Interviewer: How does a minibinder cover a site where greasy side chains lie between an exposed strand edge and a helix bearing both charges? The target is a PIN-like domain-containing protein from Tissierellia.

Target sequence: MLIYVDTENMEANWVDVLPYLEENDTIYVFYTKNSKGLDIGKLDLIRNSDANIILLPASTGDNALDFVLSSQLGNKIDEAKVHIILSGDNGYTPLVKFWEERAEVFITSDIEQVIEYIKTGTMPKPKPLPSGRLVMEIDIPDEKRRQVQSVLDKVGNGDLNAIYQSLIKAFGQDEGLVLYKEIRSRIR

Starting binder: GLQFANPEAARQFFLAAIEGIERDPAAIERYREVFEDFVRMARRASPPMSPEDAREILRKVDRLQ

Designer: Every structure and binding outcome here is a computer prediction, with nothing measured. The binder's opening strand pairs with the target backbone at A51, I53 and L55. Binder F13 nestles among target Y31, L38, I46 and L55, while binder R30 and D37 form salt bridges with target D44 and R47, respectively.

Interviewer: What do the binder substitutions Y31F and V34Q do?

Designer: The mutant ranks lower. Both original residues touch target I40 and L43, and the tyrosine hydrogen-bonds to I40's backbone. Losing that hydroxyl or making position 34 polar could hurt, but the new pose is uncertain.

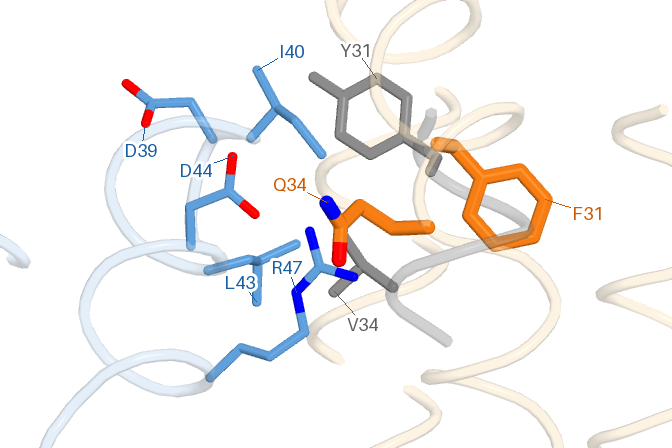
Binder V34Q and Y31F are overlaid on the earlier pose near target I40, L43, D44 and R47, with old side chains gray, new ones orange and target residues blue. Here and below, any dashes link polar atoms that lie close in one sampled model; the text follows the consensus of the predictions, so the two can differ.

Interviewer: And F4S with Y31R?

Designer: Predicted affinity falls sharply, with no reliable pose to inspect. Serine may lose the strand's nonpolar contact with target L55, while arginine brings charge toward target I40. Either could be responsible.

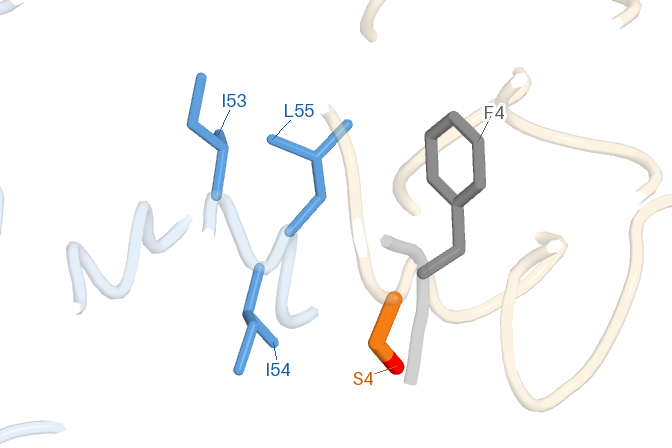
Binder F4S is shown beside target I53, I54 and L55.

Interviewer: What about Q12K with Y31I?

Designer: Predicted binding is essentially unchanged, so the starting design remains the current lead. Lysine, like glutamine, only grazes the target. Isoleucine keeps target I40 but loses the hydrogen bond and target L43, which binder I21 now reaches, perhaps compensating.

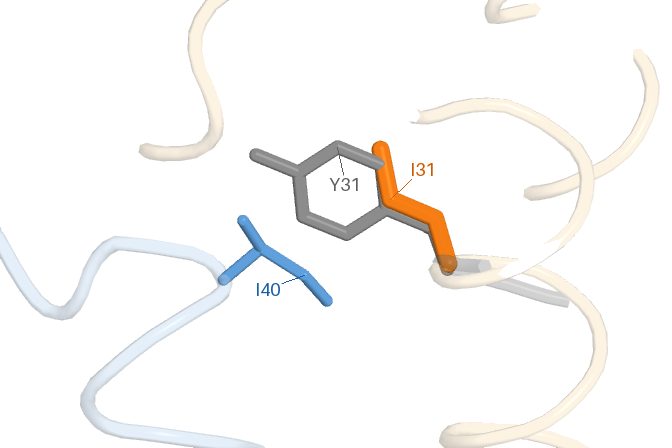
Binder Y31I is shown beside target I40, with the old binder overlaid on the new pose.

Interviewer: How does P48E fare?

Designer: It ranks lower. This third-helix proline has no lasting target contact, and the mutant cannot be placed reliably, so contacts offer no explanation.

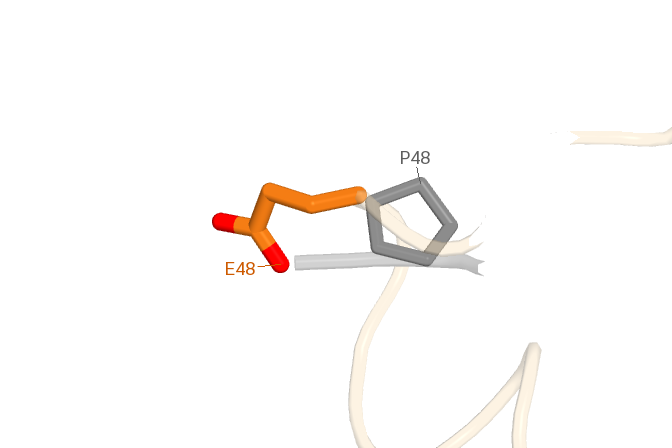
Binder P48E is shown with no target residue nearby.

Interviewer: And Q12L with E33D?

Designer: Predicted affinity rises sharply, making this the current lead. Where glutamine only brushes the target, leucine on the first helix settles against target Y31, T32, K33 and P57. Position 33 loses its faint touch on target R47. Binder A16 and E19 gain hydrogen bonds to the target backbone, though R30's salt bridge goes. Burying leucine is a plausible cause, but neither substitution is isolated.

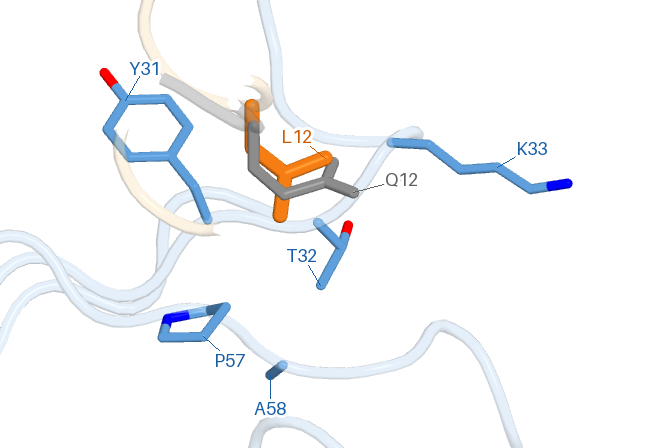
Binder Q12L is shown among target Y31, T32, K33 and P57.

Interviewer: What does F14L do?

Designer: It is predicted to boost binding and joins the current lead. Neither side chain steadily touches the target, but binder A17 now meets target L43, so the first helix may sit differently.

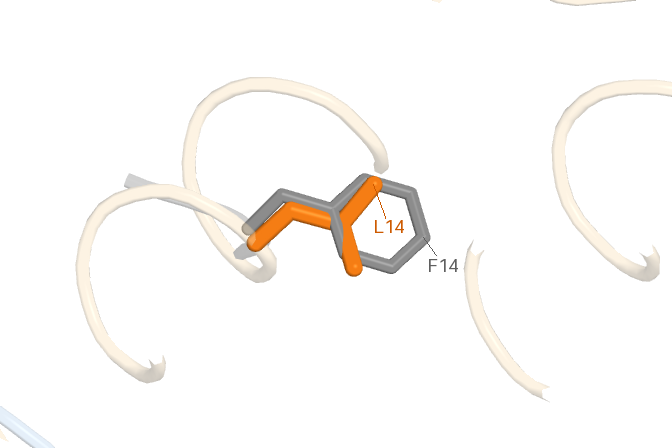
Binder F14L is shown without any neighboring target residue.

Interviewer: How about Y31D with P47K?

Designer: That mutant ranks far lower. Aspartate only skims target I40 and G41, which the loop's tyrosine covers, and position 47 stays off the interface. Binder F13 also loses target Y31 and I46, suggesting a wider disturbance.

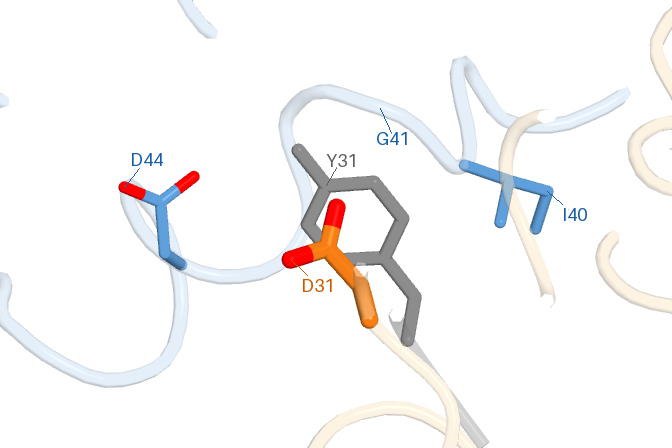
Binder Y31D is shown near target I40, G41 and D44.

Interviewer: And L2F with Y31L?

Designer: Predicted affinity falls. Phenylalanine meets the same target I46, I53 and L55 as the strand's leucine, while position 31 keeps target I40 but loses G41. Strand crowding or reduced loop coverage might explain it.

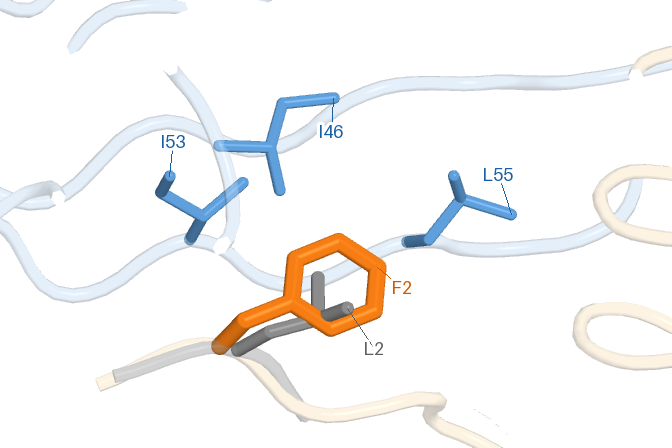
Binder L2F is shown against target I46, I53 and L55.

Interviewer: What about P47K alone?

Designer: It is predicted to diminish binding. Neither residue holds a target contact, yet the hydrogen bonds from binder A16 and E19 disappear. Proline may help shape the fold. The drop is milder than with Y31D included, suggesting aspartate adds a cost in that pairing.

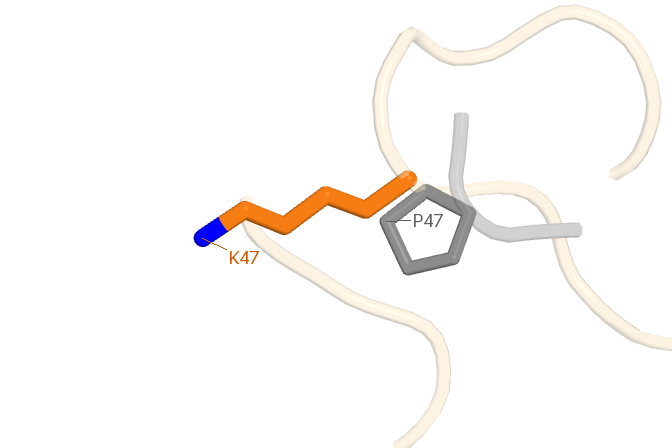
Binder P47K is shown with no target residue in range.

Interviewer: And A9V with V34K?

Designer: Predicted affinity falls steeply. Valine keeps alanine's partners, target L55, L56 and P57, but binder E8 and L12 lose P57, perhaps pushed away by the added bulk. Lysine trades target L43 and R47 for I40 and a salt bridge to D44, which does not rescue the pair.

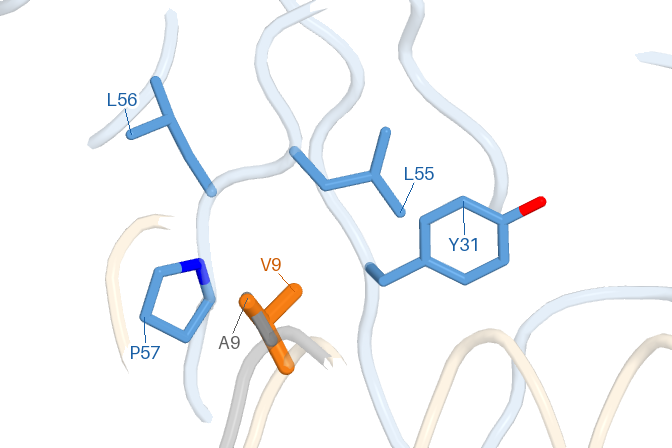
Binder A9V is shown beside target Y31, L55, L56 and P57.

Interviewer: What if V34K accompanies F13V?

Designer: This ranks far lower, and its pose is unresolved. Valine probably cannot fill the ring's space among target Y31, L38, I46 and L55, although V34K, present in both mutants, could also be responsible.

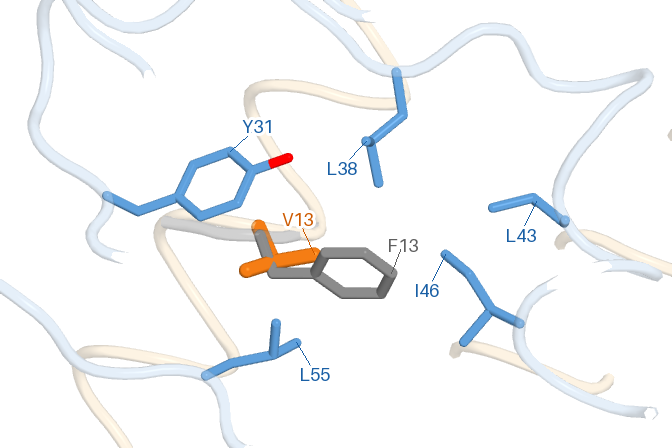
Binder F13V is shown among target Y31, L38, L43, I46 and L55.

Interviewer: How do N6Y and A16L fare?

Designer: They are predicted to diminish binding greatly. Position 6 still touches target P57. Position 16 exchanges target Y31 and its backbone bond with L38 for contact with S35, and binder A9 loses target L55 and L56. Leucine may wedge the helix away.

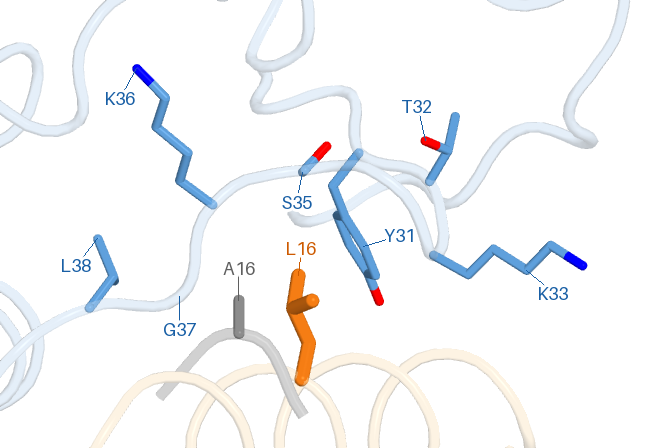
Binder A16L is shown near target Y31, S35, G37 and L38.

Interviewer: And F4M with V34Y?

Designer: The mutant ranks much lower. Tyrosine adds a hydrogen bond to target D44, but methionine scarcely reaches target L55, and binder Q3 and A5 lose their backbone bonds to it. Weakened strand pairing probably outweighs the gain.

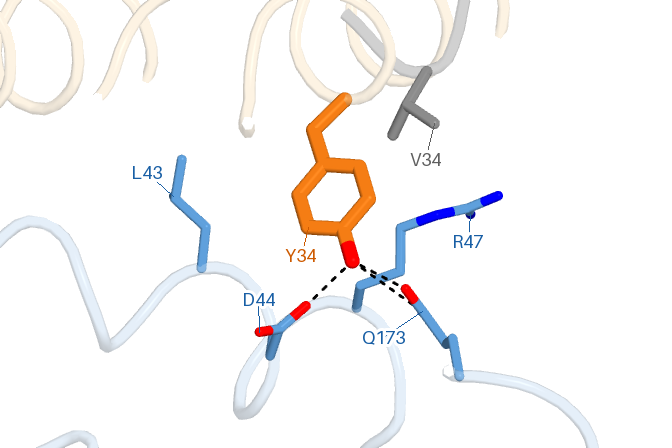
Binder V34Y is shown beside target L43, D44 and R47.

Interviewer: What about Y31D with P48E?

Designer: Predicted affinity rises greatly, and this becomes the current lead. Aspartate keeps target I40 but not G41, while position 48 remains off the interface. Binder I21 gains target L43, A27 gains I40, and D33 forms a salt bridge with R47, although binder F13 and F38 shed some contacts. The helices may resettle against the target. Both substitutions appear in lower-ranked mutants, so the benefit seems to depend on context.

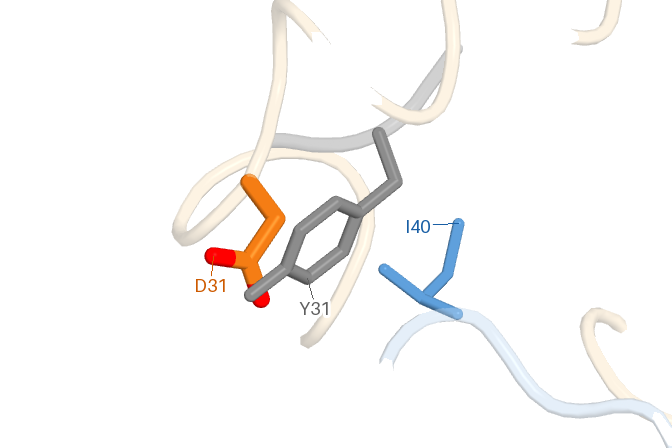
Binder Y31D is shown beside target I40, with the old binder superimposed on the new pose.

Interviewer: And F13S with F35R?

Designer: Predicted affinity falls heavily, and no dependable pose emerges. In the current lead, F13 touches target L38, L43, I46 and L55, and F35 touches target I40. Polar replacements probably suit these greasy surfaces poorly.

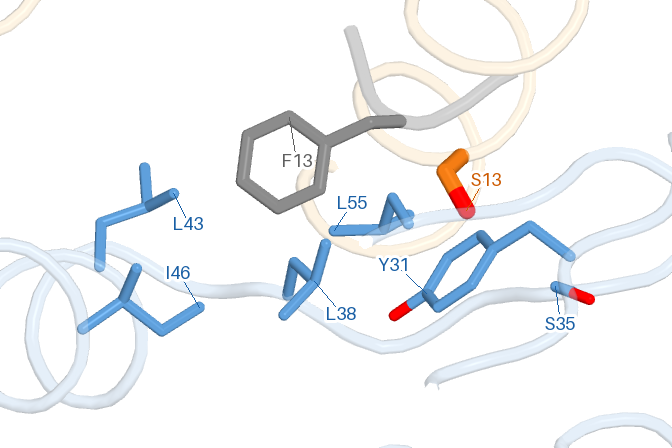
Binder F13S is overlaid on the earlier pose among target L38, L43, I46 and L55.

Interviewer: Which design ranks highest overall?

Designer: The one carrying Q12L, F14L, Y31D, E33D and P48E, which ranks far higher than the start and has a confidently predicted interface.

Its sequence: GLQFANPEAARLFLLAAIEGIERDPAAIERDRDVFEDFVRMARRASPEMSPEDAREILRKVDRLQ

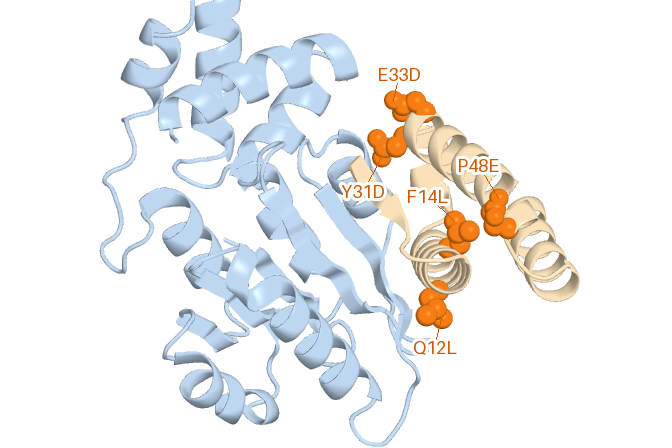
The final complex shows the target in pale blue and the binder in pale orange, with side chains that differ from the start as orange spheres.

Interviewer: So what does this target want from a binder?

Designer: The predictions favor an opening strand paired with target A51, I53 and L55, with binder L2 and F4 covering L55. Along the first helix, they favor small alanines at 9 and 16, leucine at 12 against target Y31 and P57, and phenylalanine at 13 in the hydrophobic center. Binder I21, V34 and F35 supply nonpolar cover around target I40 and L43, while aspartates at 33 and 37 meet target R47. Binder position 31 need not be aromatic, but its preference depends on context.

Away from the interface, they favor leucine at 14 and proline at 47. They disfavor mutants that shrink F13, enlarge those alanines, loosen the strand, or reach for target D44 with a long polar residue at 34, though these warnings all come from paired substitutions.